# Designing a minibinder against a thiol reductase thioredoxin

The target was the thiol reductase thioredoxin of Ligilactobacillus salivarius, or possibly one domain of it.

Target sequence: MYNYFRNYQYKKRIKKCEKLKEISIHQFKDLLNNEKKEFVLLGRPNCIYCRKYLPKIISSLEKNNISAYYLNVEEIPVEEGKEMFDKIKIEWLPSLIWIRSKNKVEILNTYSSSSAISLWLKGTLQLK

Starting binder sequence: QTYSANMSNAEAVEATRELISRAERGEVSVEEALRILLSYNERMDMDAEEFESLFNGDEGVALGFLYVTLEDAEWDYEAELDN

Computed backbone of the complex, before any changes:
Amino acid sequence: MYNYFRNYQYKKRIKKCEKLKEISIHQFKDLLNNEKKEFVLLGRPNCIYCRKYLPKIISSLEKNNISAYYLNVEEIPVEEGKEMFDKIKIEWLPSLIWIRSKNKVEILNTYSSSSAISLWLKGTLQLK
Amino acid sequence: QTYSANMSNAEAVEATRELISRAERGEVSVEEALRILLSYNERMDMDAEEFESLFNGDEGVALGFLYVTLEDAEWDYEAELDN
């Protein structure tokens, strides 16, 4: 089965990327509650779009010298994850977000190219 | 054959395609192709124990790993071209 290898490579890429730091659900909640103006990538290993767009997201973070946190949503208890995502209106994975204020995030709507991701990152930082 | 760790994304795509092709033609075993892949793919920090577990005598599983690795290399190349 190929899913084991997909998950293995995805996790390795997250771990090796200096611009990504993996956090727990508790750390993510702390970021929201303290209104930390940070980028967070939400994803999971067993997700084809998460795998497909990760190289573009990493490339954009590295090119622009911008750091983000990574939250693996598969490690969140199902009921807790559903409640949290409903509150901040996350409907898709992957989701690259920027924490604007308590329980309000800006969400990237397109992953069509590394250039589009870069424009969003730079434009969003100007809201800080 | 040993490949450089500084291989470009385009070179990684071509090398991985060729490894799969050679394995499918029977010119190398799938196990040897996987070992060659590991020599140039720095994203995969795999030791001998992980290698044995991954292969475990199942050539279909090992070939699947080569195809998934090619897919990832192709997406890296696409991300590079998008910049």
């Amino acid at each position: 089965m190929y899913n084991y290898f997909r998950n293995y490579q995805y996790k390795k890429r997250i771990k090796k990327c200096e611009k990504l730091k993996e956090i727990s659900i508790h750390q993510f909640k702390d970021l929201l509650n303290n209104e930390k103006k940070e980028f967070v990538l939400l994803g999971r290993p067993n997700c084809i779009y998460c795998r497909k767009y990760l190289p573009k997201i990493i490339s954009s973070l590295e090119k622009n010298n911008i750091s983000a946190y990574y939250l693996n949503v598969e490690e969140i208890p199902v009921e807790e994850g559903k409640e949290m995502f409903d509150k901040i209106k996350i409907e898709w994975l992957p989701s690259l977000i920027w924490i604007r204020s308590k329980n309000k995030v800006e969400i990237l709507n397109t992953y069509s190219s590394s250039s589009a991701i870069s424009l969003w990152l730079k434009g969003t930082l100007q809201l800080k | 054959q040993t490949y450089s760790a500084n291989m470009s994304n385009a070179e990684a795509v071509e090398a991985t395609r060729e490894l799969i092709s050679r394995a499918e033609r029977g010119e190398v075993s799938v196990e040897e192709a996987l070992r060659i892949l590991l020599s140039y793919n720095e994203r995969m920090d795999m030791d001998a124990e992980e290698f044995e577990s991954l292969f475990n005598g199942d050539e279909g599983v090992a070939l699947g790993f080569l195809y998934v690795t090619l897919e990832d290399a192709e997406w890296d190349y696409e991300a590079e071209l998008d910049n």

All structures and changes in binding described here are computed predictions, not experimental observations.

## 1. Binder positions 45 and 75

The variant D45->M/W75->Y scored above the starting design and became the parent sequence. The starting binder had no reliable placement on the target. Now its loop residue M45 lay against target Q9, K12, R13 and K16, while Y75 in helix 4 rested on target K52. Methionine and tyrosine can both pack along the aliphatic stems of such long polar side chains, but neither change could be credited alone.

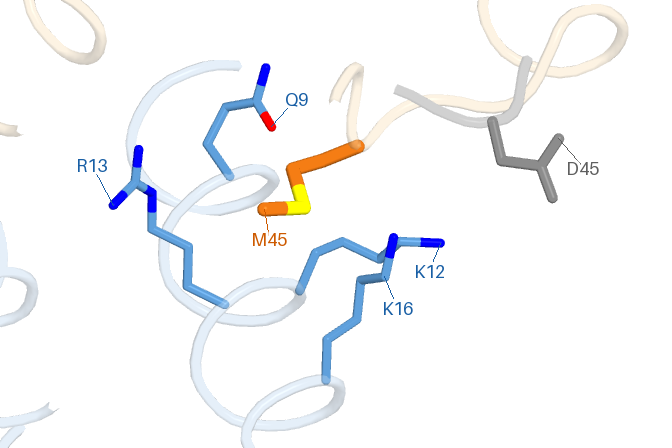
D45->M near target Q9, K12, R13 and K16, with the old binder laid onto the new pose (old side chain gray, new orange, target residues blue). Dashes in these pictures mark polar contacts in a single prediction; the discussion ignores those that don't recur across predictions.

## 2. Binder positions 67 and 68

Y67->F/V68->P scored far below the parent sequence. Binder Y67 had touched target Y2, and V68 had nestled against target Y2, F5 and R6; the variant had no dependable pose. Proline probably disturbed helix 4, although the lost tyrosine hydroxyl may also have mattered.

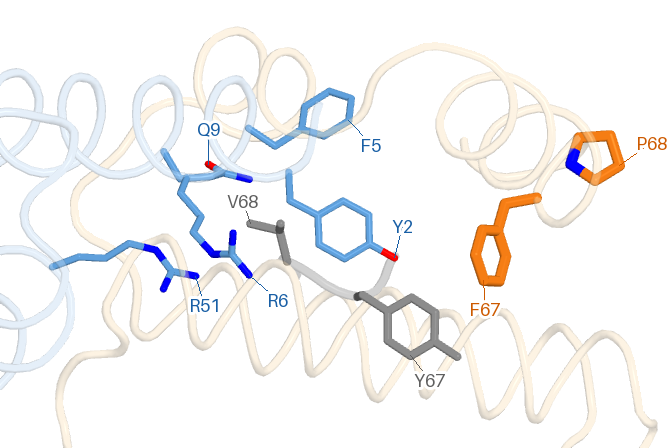
Y67->F/V68->P laid onto the earlier pose, near target Y2, F5 and R6.

## 3. Binder positions 45 and 50

With M45->F/E50->A, the design scored below its parent and could not be placed with confidence. A rigid ring replaced the flexible methionine that had reached four target residues, and alanine removed the helix 3 glutamate that had hydrogen-bonded to and leaned on target Y8. Either could have been responsible.

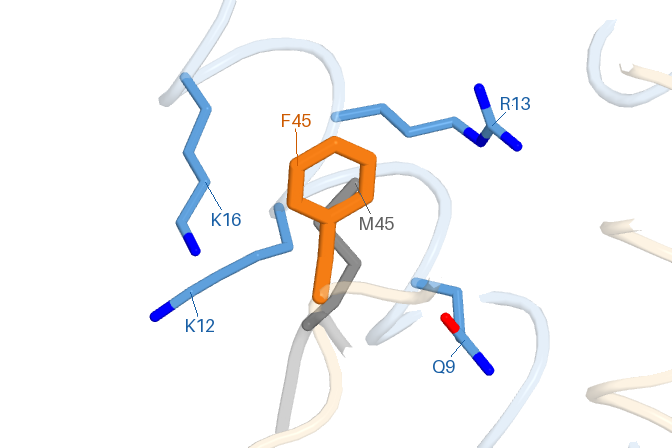
M45->F beside target Q9, K12, R13 and K16.

## 4. Binder position 68

V68->Y scored far below the parent, with no convincing pose remaining. Valine had fitted among target Y2, F5 and R6, a space that was probably too tight for tyrosine.

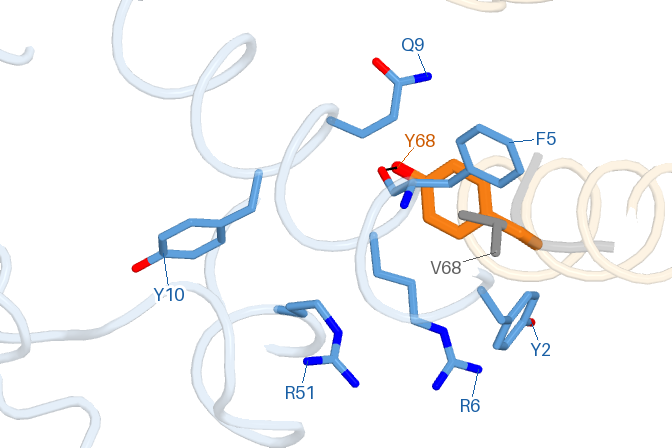
V68->Y among target residues including Y2, F5 and R6.

## 5. Binder position 65

The change F65->E left the design scoring far below its parent. Binder F65, in helix 4, had packed against target F5, and without it the complex became uncertain. A carboxylate was presumably a poor substitute for a nonpolar ring at this spot.

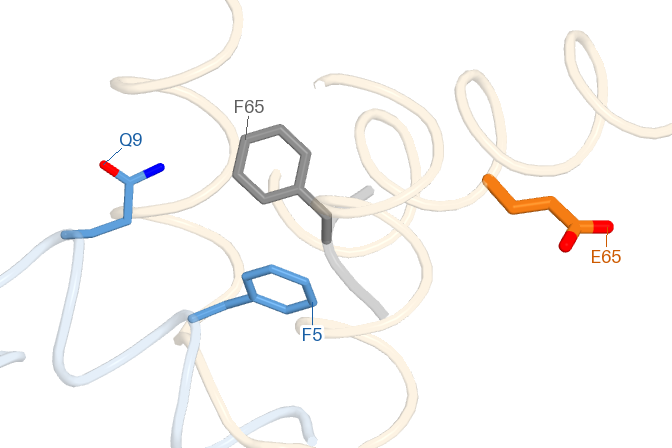
F65->E laid onto the earlier pose, near target F5 and Q9.

## 6. Binder position 61

V61->F scored level with the parent and was not kept. Both side chains touched target M1 and F5, suggesting that this helix 4 site had room for a larger hydrophobic group but gained nothing from it.

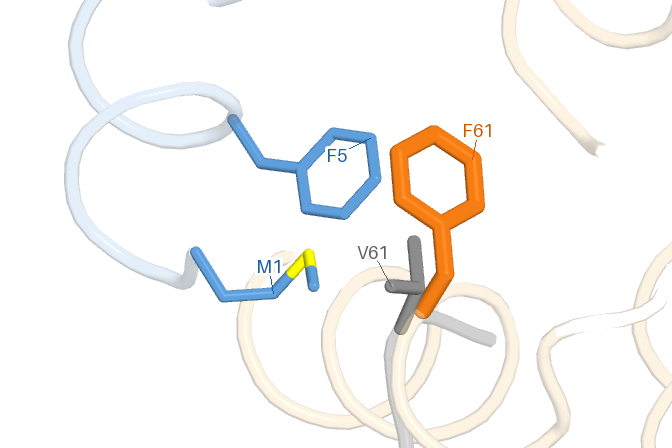
V61->F beside target M1 and F5.

## 7. Binder position 68

The variant V68->N scored far below the parent and lacked a trustworthy pose. Asparagine is close to valine in size, but its polar amide was probably ill suited to the rings of target Y2 and F5. With the tyrosine result, this pointed to a need for both compactness and nonpolar character.

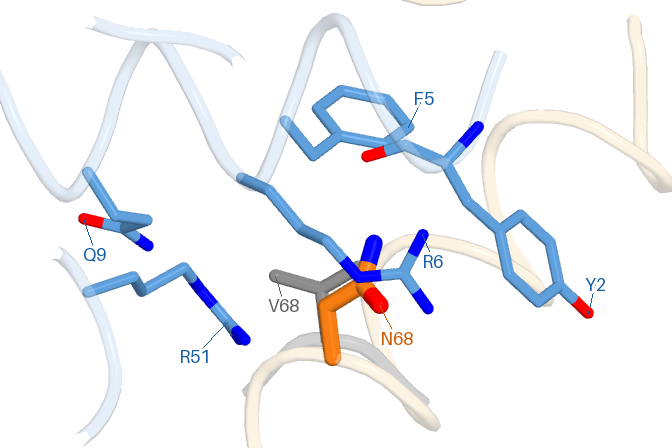
V68->N laid onto the earlier pose, near target Y2, F5 and R6.

## 8. Binder position 65

F65->P also scored far below the parent, and its placement was unresolved. Like glutamate, proline removed the ring that had met target F5, and it may have distorted helix 4 as well.

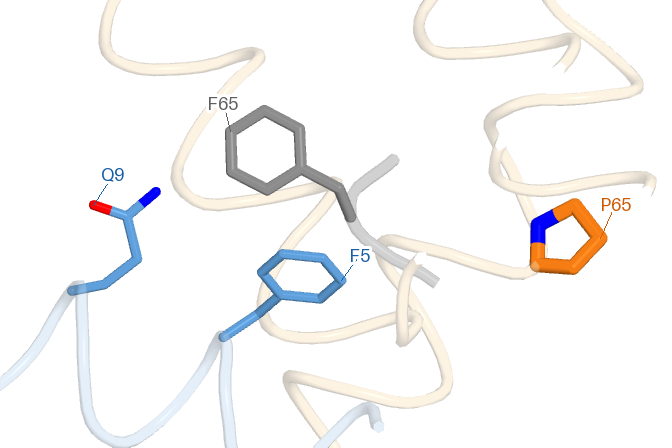
F65->P laid onto the earlier pose, near target F5 and Q9.

## 9. Binder position 64

G64->A scored above the parent and was carried forward. Glycine had only grazed target Y2 and F5, whereas alanine packed against both and against M1. Binder F51 also came into contact with target F5. The added methyl group probably filled a small gap, and alanine's preference for helices may have steadied helix 4.

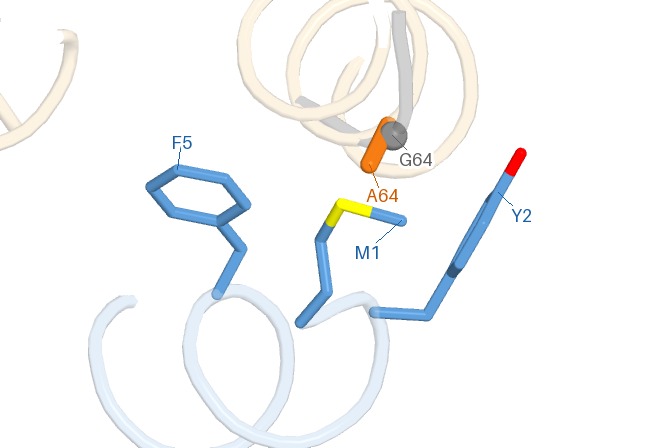
G64->A against target M1, Y2 and F5.

## 10. Binder positions 64 and 72

Together, A64->G/D72->S scored far below the new parent. Restoring glycine undid the packing at 64, and binder F51 left target F5. Serine gave up the salt bridge from binder D72 to target R51 and merely brushed Q9 and R13. Binder V68 and E71 also lost their links to R51, although T69 gained a hydrogen bond to target Q9. The previous variant implicated the glycine, but the serine's share was unknown.

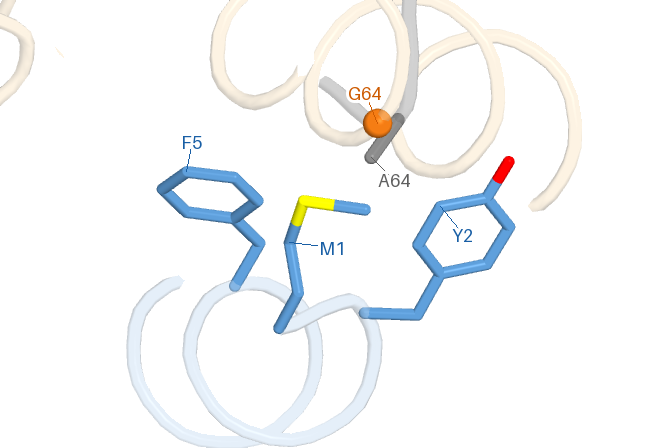
A64->G beside target M1, Y2 and F5.

## 11. Binder position 72

D72->V scored far above the parent and replaced it. Valine traded the salt bridge with target R51 for packing on target Q9, and binder V68 and E71 again let go of R51. In the binder's loop, R43 gained a backbone hydrogen bond to Q9, and M44 settled against target F5 and Q9. Close packing around Q9 was apparently worth more than the polar links to R51.

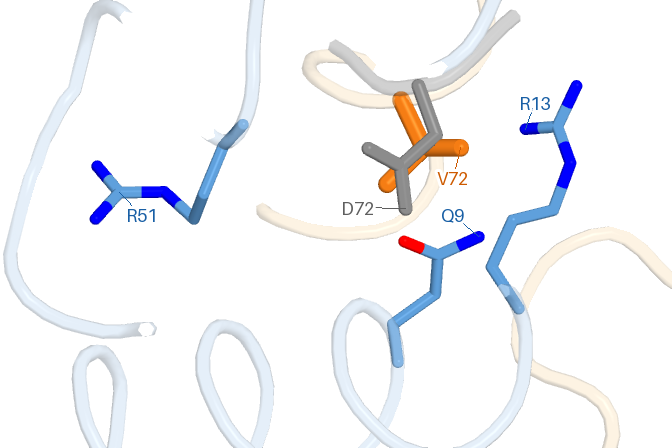
D72->V among target Q9, R13 and R51.

## 12. Binder positions 51 and 67

The pair F51->R/Y67->A scored far below the parent and yielded no credible pose. It removed two binder rings, F51 from target F5 and Y67 from target Y2, and put a charge at a nonpolar contact. The effects of the two changes could not be separated.

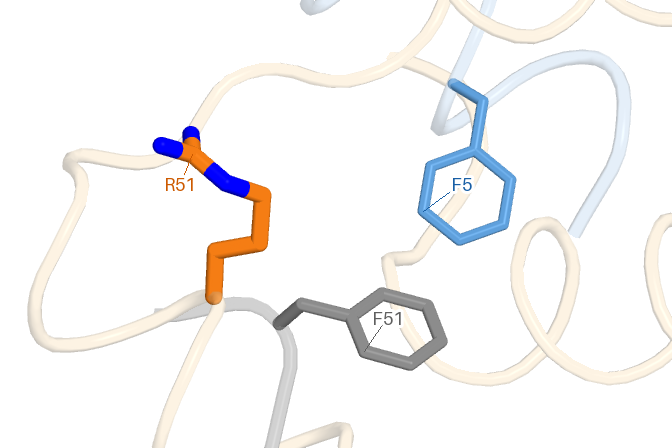
F51->R laid onto the earlier pose, near target F5.

## 13. Binder position 46

M46->R scored far below the parent. Methionine had packed on target F5 and Y8, but arginine made no lasting contact. Binder R43 and M44 lost their recently gained interactions, and R43 lay near the like-charged target K16. New contacts from binder D47 to target Y8 did not compensate, suggesting that M46 had anchored the loop.

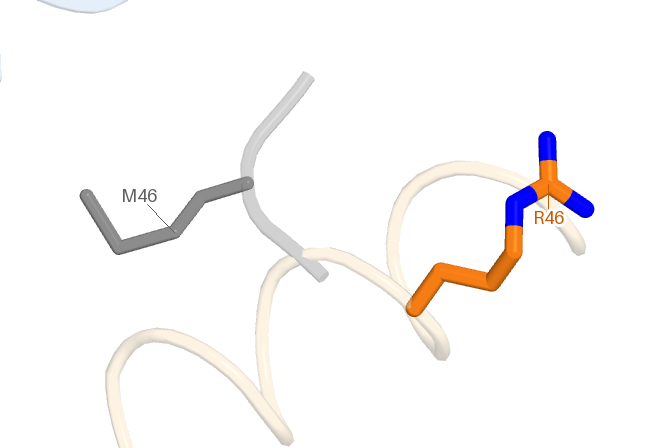
M46->R, with the old binder laid onto the new pose and no target residue close enough to draw.

## 14. Binder position 50

On its own, E50->V scored far below the parent. Valine still touched target Y8 but could not make glutamate's hydrogen bond to it. Binder D47 gained a salt bridge to target K12, while the R43 and M44 contacts were again lost. The bond to Y8 may have helped hold the neighboring loop in register.

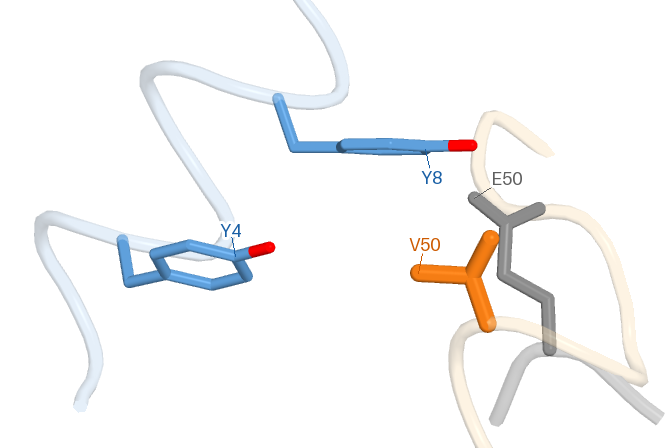
E50->V near target Y4 and Y8.

## 15. Binder position 59

E59->I scored about even with the parent, which was retained. Neither side chain at this helix 4 position engaged the target consistently, and a new contact between binder L54 and target M1 brought no evident benefit.

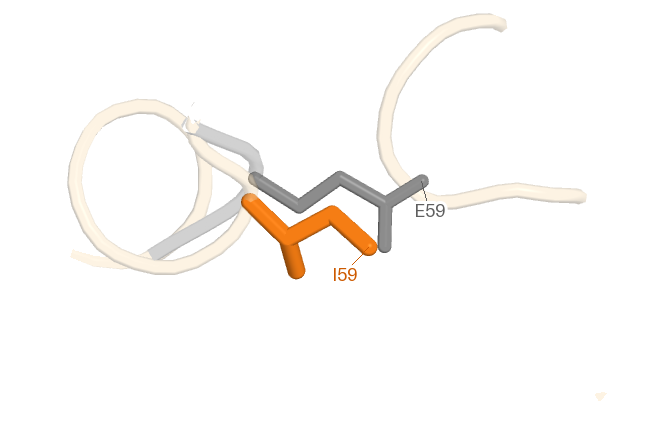
E59->I, with no target residue close enough to draw.

## 16. Binder position 79

A79->Q scored below the parent. Both residues packed on target P55 and K56, but binder D82 lost its packing on K56, and N83 switched its hydrogen bond from target K63 to S114. The longer side chain may have displaced the end of helix 4.

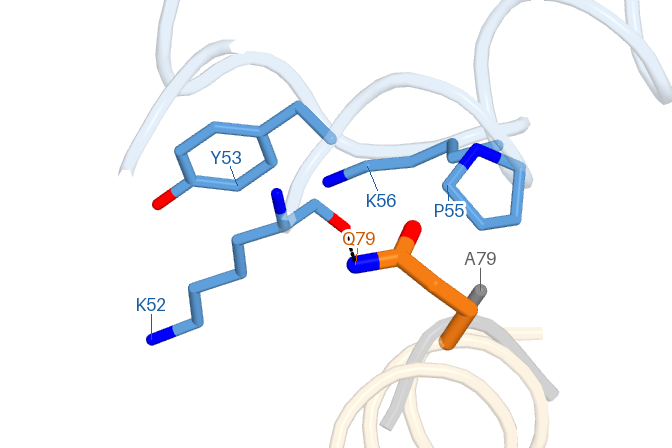
A79->Q near target K52, Y53, P55 and K56.

## What the target wants from a binder

The best design, from variant 11, carried D45->M/G64->A/D72->V/W75->Y. It scored far above the start and had a confidently predicted interface.

Final binder sequence: QTYSANMSNAEAVEATRELISRAERGEVSVEEALRILLSYNERMMMDAEEFESLFNGDEGVALAFLYVTLEVAEYDYEAELDN

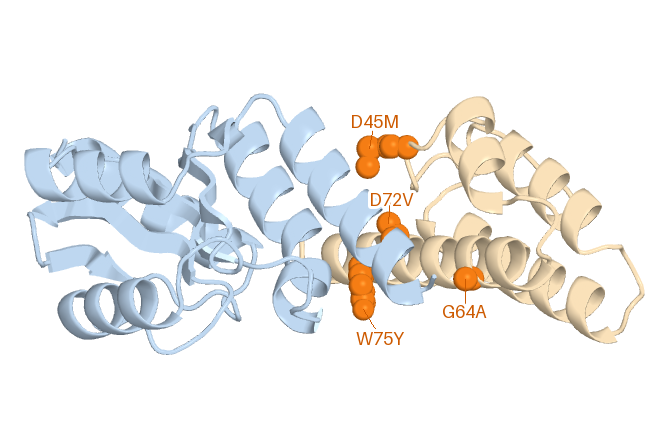
The final complex, with the target pale blue, the binder pale orange and side chains that differ from the start as orange spheres.

The predictions favor a nonpolar cradle around target F5 and its neighbors M1, Y2 and Y8. On the binder, this means alanine rather than glycine at 64, phenylalanine at 65, a compact valine at 68 and methionine at 46, while 61 accepts valine or phenylalanine. The rings of F51 and Y67 also line this cradle, although neither was changed alone.

Beyond it, the predictions favor binder V72 and the M44 and M45 loop against target Q9, a hydrogen-bonding glutamate at 50 for target Y8, and a small residue at 79 against target P55 and K56. In the final model, binder Y75 rested on target R51 and K52, and binder E71, D76, E78 and D82 formed salt bridges with target R6, R13, K52 and K56, respectively, though the value of these four bridges was not tested.

The predictions argue against charged or polar groups in the cradle, proline within helix 4, extra bulk at 68 or 79, and preserving a salt bridge to target R51 at the expense of packing around Q9.